A binder for this site on the pentapeptide repeat-containing protein of Paucilactobacillus nenjiangensis has to accommodate two kinds of chemistry. Exposed aromatic rings lie close to acidic side chains, and covering the rings risks stripping water from the charges without giving them new partners.

Target sequence: MNQATVDKMIVEHEQWLDDHETGNRADFSNLDLSSNSFAYHDLSYAIFDGANLSRADFEDDILNGTSFVGAIMIATDLSYAAMFGTDFQYAELTNAFVDDIYGAGVDFRHCLIDDFEEISQHISDARFDDEV

Starting binder, a 65-residue minibinder: DELERRVAALRKKIANFAEYVKDTPVESLGPAARSFVEAIRKRVPEEVADELIEEFERAIEEASQ

Predicted complex (target, then binder):
């Protein structure tokens, strides 16, 4: 997606976080956002459901209550992100960069993830699929 | 100044973490807290990190009351 358009949506979202009567909550659902940058922003409660976020950059973001339900997040950079109540259900997180993430109450059920043990060391009360 | 920007961002994250603690027992947040402290130490010089970690610990204590 055009990065200037993404940046405008982020600005409106951060305005919405500060005052819900101004700005607009960002809804990036089902968009192609591959390789786009979201780094160094507060994207709390933003919606990325079903988006293509392959190689997208979320470095050092605040993702509290952010929804990534069904998102494609192959090789997505989540390094240094805060994740309180973040929803990754049904997301594809193959090869995602998760260095120094932190948070609690993150939902990883039904997602594809290759660093499960490492993630559980950084995220409190993470939800994962039951083993068979 | 870049350092000042990083410090401001980390203070915002300290406040966000403390807000979560108000509704969650601090004892269950061990992994999250350790990871956040490690992130602080990697993002700023050690003297600045020590100050921010003290601010973090104070904020968590106040939120847990």
């Amino acid at each position: 997606m055009n990065q200037a358009t993404v940046d405008k949506m982020i600005v409106e979202h951060e305005q919405w976080l500060d005052d819900h009567e101004t700005g607009n909550r960002a809804d990036f659902s089902n968009l192609d956002l591959s390789s786009n940058s979201f780094a160094y922003h507060d994207l709390s409660y933003a919606i990325f459901d079903g988006a293509n976020l392959s190689r997208a950059d979320f470095e050092d973001d605040i993702l509290n209550g952010t929804s990534f339900v069904g998102a494609i997040m192959i090789a997505t950079d989540l390094s240094y992100a805060a994740m309180f109540g973040t929803d990754f259900q049904y997301a594809e997180l193959t090869n995602a960069f998760v260095d120094d993430i932190y948070g609690a109450g993150v939902d990883f059920r039904h997602c594809l993830i290759d660093d499960f043990e490492e993630i559980s060391q950084h995220i409190s009360d993470a939800r994962f699929d039951d083993e068979v | 100044d870049e350092l000042e920007r990083r410090v401001a961002a980390l203070r915002k994250k300290i406040a966000n973490f403390a807000e979560y603690v108000k509704d969650t027992p601090v004892e269950s947040l061990g992994p999250a807290a350790r990871s956040f402290v490690e992130a602080i130490r990697k993002r700023v010089p050690e003297e600045v990190a020590d100050e921010l970690i003290e601010e973090f610990e104070r904020a968590i204590e106040e939120a847990s009351q």

The binder met the target through its helices 1 and 2. All structures were models, and the effect of each substitution on binding was calculated rather than measured. Each variant was made from, and compared with, the best design so far.

## A32L

In helix 2, A32 rested against target G103, and its backbone hydrogen-bonded to target S124. A32L was predicted to bind worse. No reliable complex emerged, possibly because so close an approach to glycine left no room for leucine.

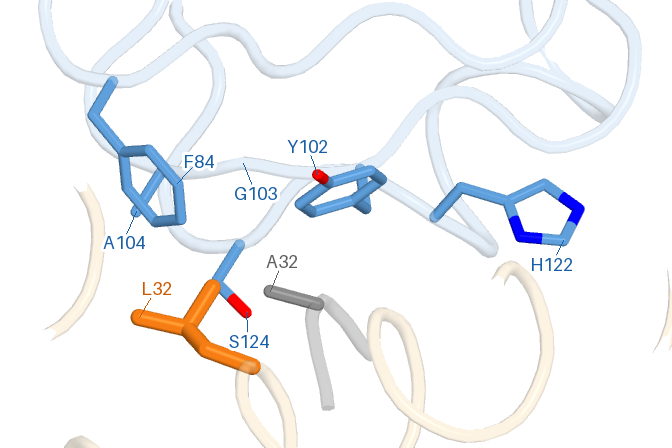
A32L near target G103 and S124, with the old side chain gray, the new one orange and target residues blue. Dashes in these pictures mark polar contacts in a single prediction; some don't hold up in repeat predictions, and the text doesn't count them.

## F17P

F17P replaced a helix 1 ring that lay against the target's F84 and Y102. The predicted effect was negative, and the binder's placement became uncertain. Proline probably both sacrificed the aromatic packing and disturbed the helix, since it lacks a backbone NH.

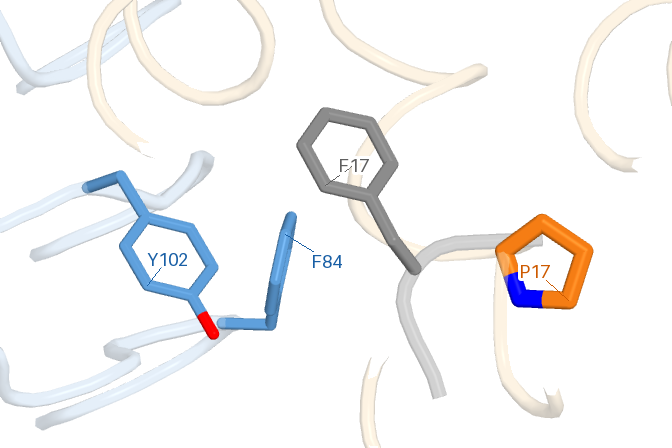
F17P, laid onto the earlier design's pose, beside target F84 and Y102.

## K13Y

K13 in helix 1 formed a salt bridge with target D60, hydrogen-bonded to the backbone of D60 and Y80, and lay along I62 and Y102. K13Y was expected to be a weaker binder. It could not be positioned with confidence, plausibly because tyrosine cannot reproduce the interactions of lysine's charged tip.

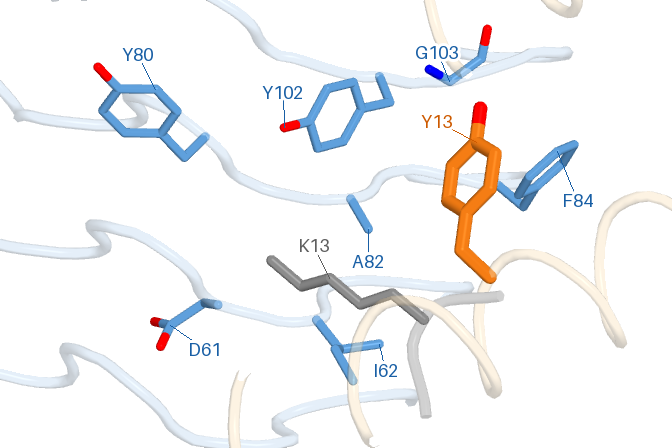
K13Y among target I62, Y80 and Y102.

## F17Y

F17Y added a hydroxyl to the ring that contacted target F84 and Y102. Predicted binding was essentially unchanged, and phenylalanine stayed. Tyrosine kept the same partners, suggesting that the ring was what mattered, although binder R43 lost its salt bridge with target E59.

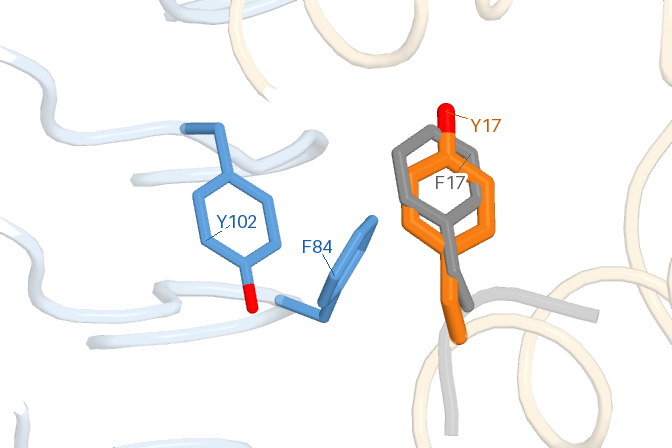
F17Y beside target F84 and Y102.

## S35T

S35, in helix 2, touched the target's Y102 and H122 and hydrogen-bonded to the latter. The predicted effect of S35T was neutral, so serine was retained. Threonine preserved these interactions and also reached target D100. Binder A39 gained contact with target Y80 and D100, while binder K12 lost target D42 and I62, changes that may have offset each other.

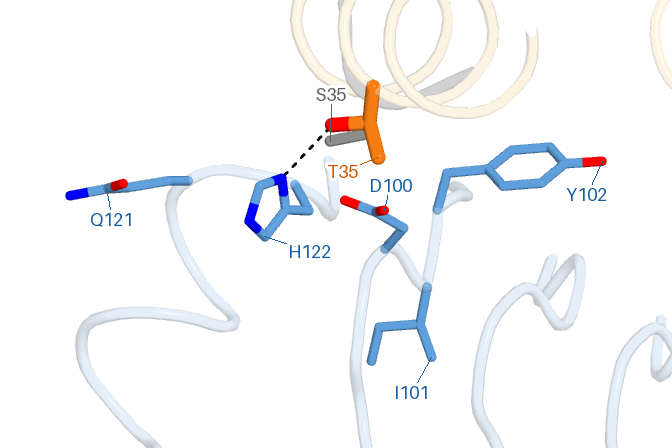
S35T with target D100, Y102 and H122.

## F36W

F36W enlarged the helix 2 ring that sat against target Y102. This was predicted to impair binding. The model gave no dependable arrangement, perhaps because the larger indole fitted the space poorly.

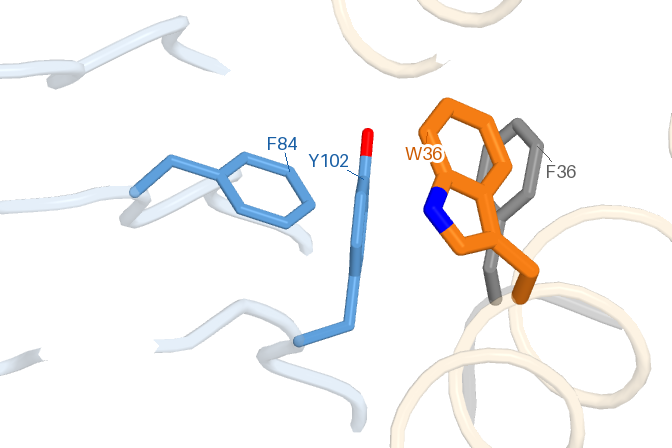
F36W, superimposed on the earlier design's pose, near target F84 and Y102.

## F36V

F36V instead put a small, branched side chain in place of the ring touching target Y102. The variant was predicted to bind worse, and its position was unresolved. Valine was probably too short to supply the same packing, and it is also less suited to helices.

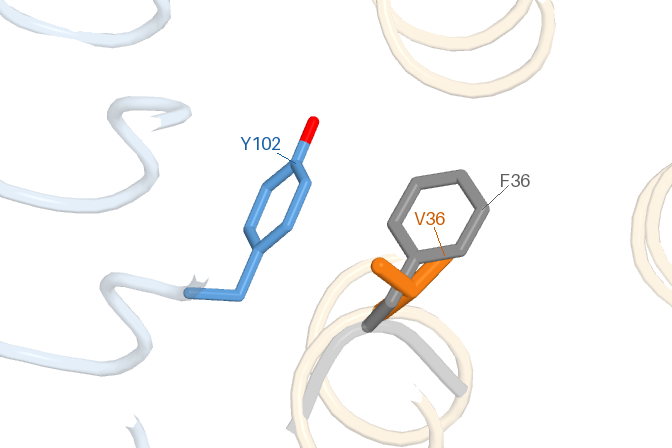
F36V opposite target Y102.

## R43F

From helix 2, R43 made salt bridges with target E59 and D60 and leaned on Y80. R43F was expected to be a weaker binder. No convincing binding mode was found. Phenylalanine might pack against a tyrosine, but it would leave the neighbouring carboxylates without this positive partner.

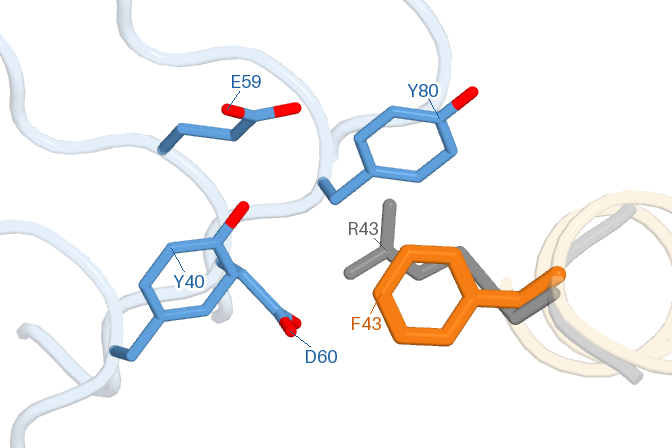
R43F near target E59, D60 and Y80.

## F36M

With F36M, a flexible hydrophobic chain replaced the ring against target Y102. The predicted effect was negative, again without a trustworthy complex. Taken with tryptophan and valine, this suggested that the position needed the particular size and flat shape of phenylalanine.

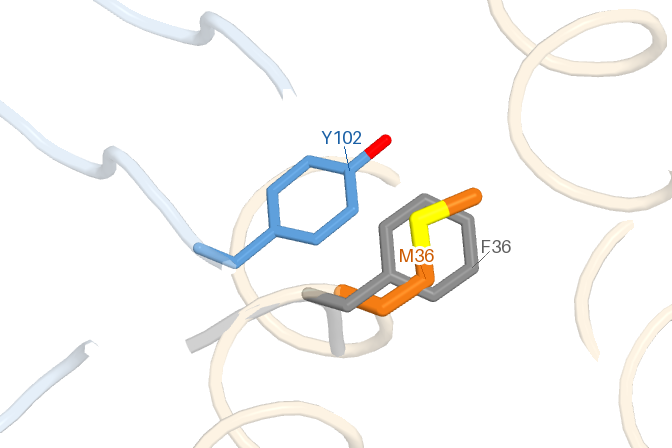
F36M next to target Y102.

## A9M

A9, in helix 1, had no consistent contact with the target. A9M was predicted to bind far better and became the best design so far. Methionine reached the target's Y40, H41 and I62, so the gain probably came from extending the interface over a surface that alanine was too short to use.

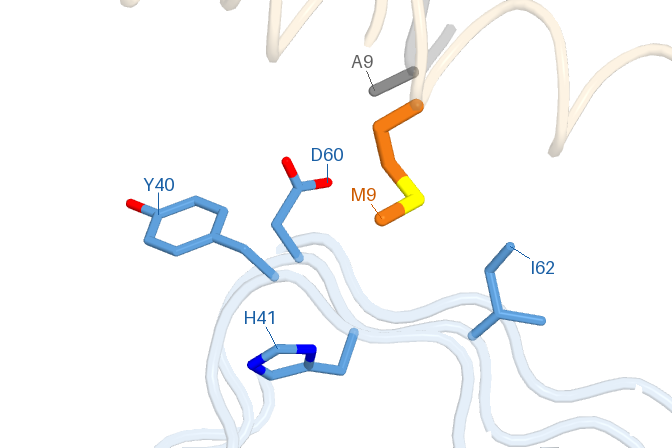
A9M with target Y40, H41 and I62.

## E38R

E38R reversed a helix 2 charge that sat near the likewise negative target D100. The variant was predicted to bind about as well and was not adopted. Arginine only grazed target D100 and H122. Relieving the apparent repulsion seemed to matter little, perhaps because the position was peripheral.

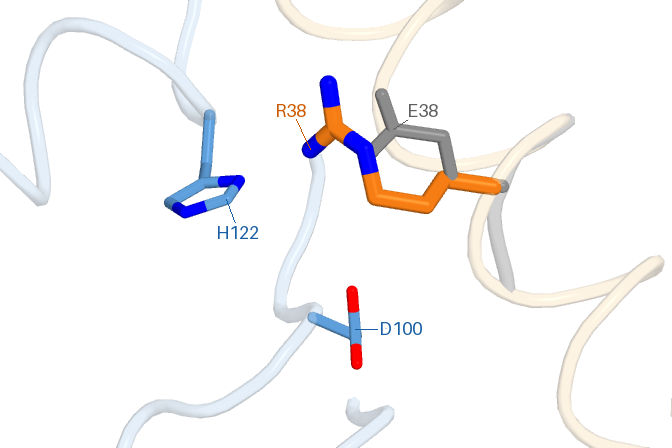
E38R near target D100 and H122.

## K12E

In the best design so far, K12 of helix 1 contacted target D42 and I62, forming a salt bridge with D42. K12E was predicted to impair binding. Glutamate still touched I62 but placed a negative charge beside D42, the likely cause. Binder M9 also lost target H41, and new contacts from binder N16 to target I62 and N64 apparently did not compensate.

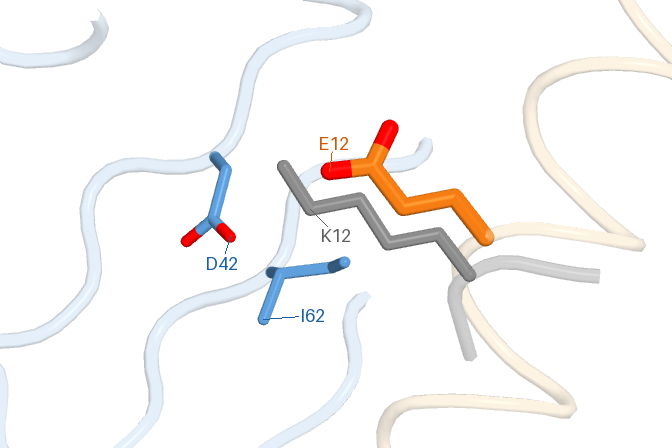
K12E beside target D42 and I62.

## K13Q

K13Q put a neutral amide in place of the lysine that engaged target D60, I62, Y80 and Y102. It was expected to be a much weaker binder. Glutamine kept the hydrogen bond to the D60 backbone, packed against I62 and Y102, and added a hydrogen bond to Y102. The salt bridge and the bond to the Y80 backbone were gone, which pointed to the importance of lysine's ammonium group.

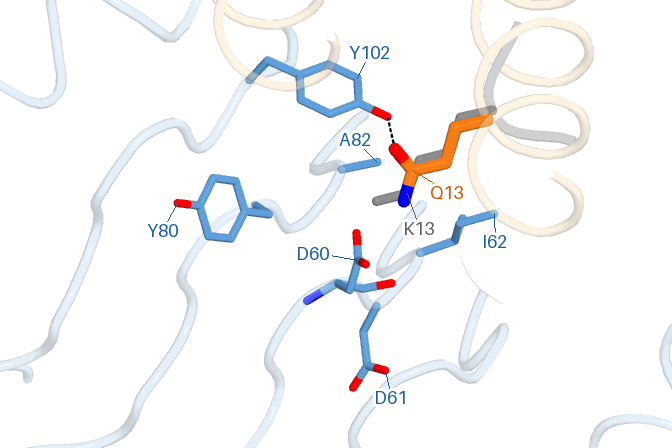
K13Q among target D60, I62, Y80 and Y102.

## P31K

P31, in helix 2, only brushed the target stretch from S120 to S124. P31K was predicted to improve binding and was carried forward alongside A9M. Lysine hydrogen-bonded to the backbone of target S120 and lay against Q121 and I123. Its length and terminal donor probably turned a glancing contact into a useful one.

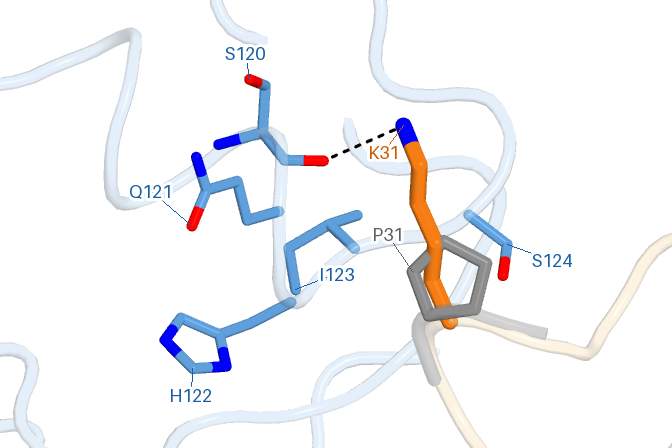
P31K along target residues S120 to S124.

## K13F

K13F offered a purely hydrophobic ring where lysine had bonded to target D60 and Y80 and rested on I62 and Y102. The predicted effect was strongly negative, and no credible docking resulted. Like tyrosine and glutamine, phenylalanine lacked the positive charge that this cluster of oxygens appeared to require.

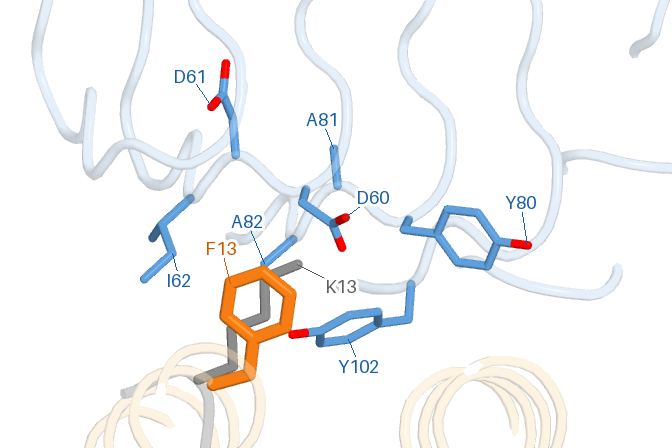
K13F near target D60, I62, Y80 and Y102.

## M9Q

M9Q substituted a polar side chain of similar length for the methionine covering target Y40, H41 and I62. Predicted binding hardly changed, and methionine remained. Glutamine still packed against Y40 and hydrogen-bonded to the backbone of target H41 and D60. Reach therefore seemed more important than hydrophobicity, with hydrogen bonds standing in for lost packing.

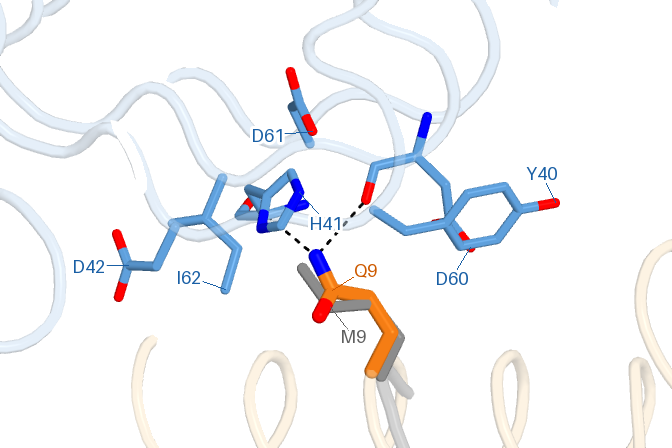
M9Q with target Y40, H41, D60 and I62.

## N16H

By this stage, N16 in helix 1 made only marginal contact with target D42, I62 and N64. N16H was expected to be a stronger binder and was kept. Histidine hydrogen-bonded to D42 and settled against I62, although binder A39 lost contact with target Y80. The imidazole probably suited this spot by offering both a donor for the acid and a flat face for the hydrophobic neighbour.

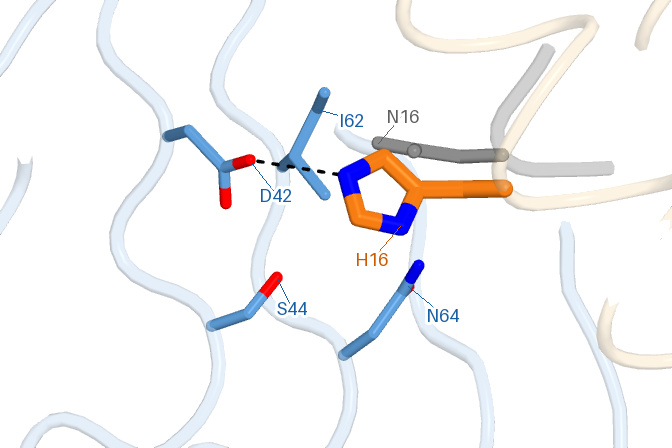
N16H near target D42, I62 and N64.

## What the predictions favored

The best design overall carried A9M+P31K+N16H. It was predicted to bind far better than the starting design, and its interface was modelled with confidence.

Final binder: DELERRVAMLRKKIAHFAEYVKDTPVESLGKAARSFVEAIRKRVPEEVADELIEEFERAIEEASQ

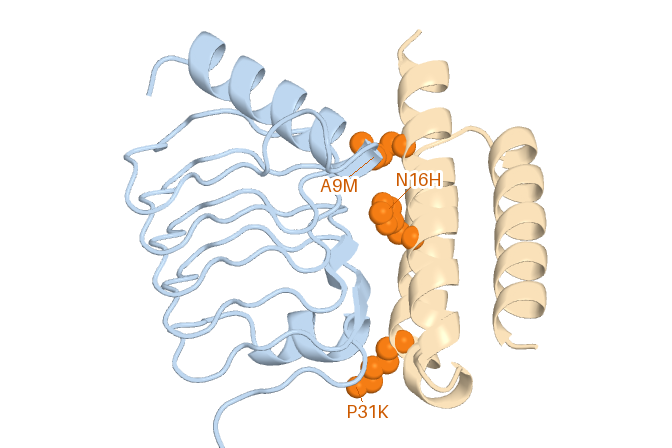
The final complex, with the target pale blue, the binder pale orange and side chains that differ from the start shown as orange spheres.

The predictions favored positive charge facing the target's acidic loops: binder K13 at D60 and the nearby backbone, R43 at E59 and D60, and K12 beside D42. Binder K42 also paired with target D100, but was not varied. Against target F84 and Y102, they favored phenylalanine or tyrosine at binder position 17, with phenylalanine preferred at 36. Small residues suited the close approach of helix 2, with alanine at 32 and serine or threonine at 35.

The predicted gains came where the binder had made little contact. Position 9 called for a long side chain, methionine or glutamine, reaching target Y40 and H41. Position 16 favored histidine against target D42 and I62, and position 31 favored lysine along target S120 to I123. The changes to avoid were neutral replacements for binder K13 or R43, an acid at 12, proline at 17, extra bulk at 32, and a larger or non-aromatic side chain at 36.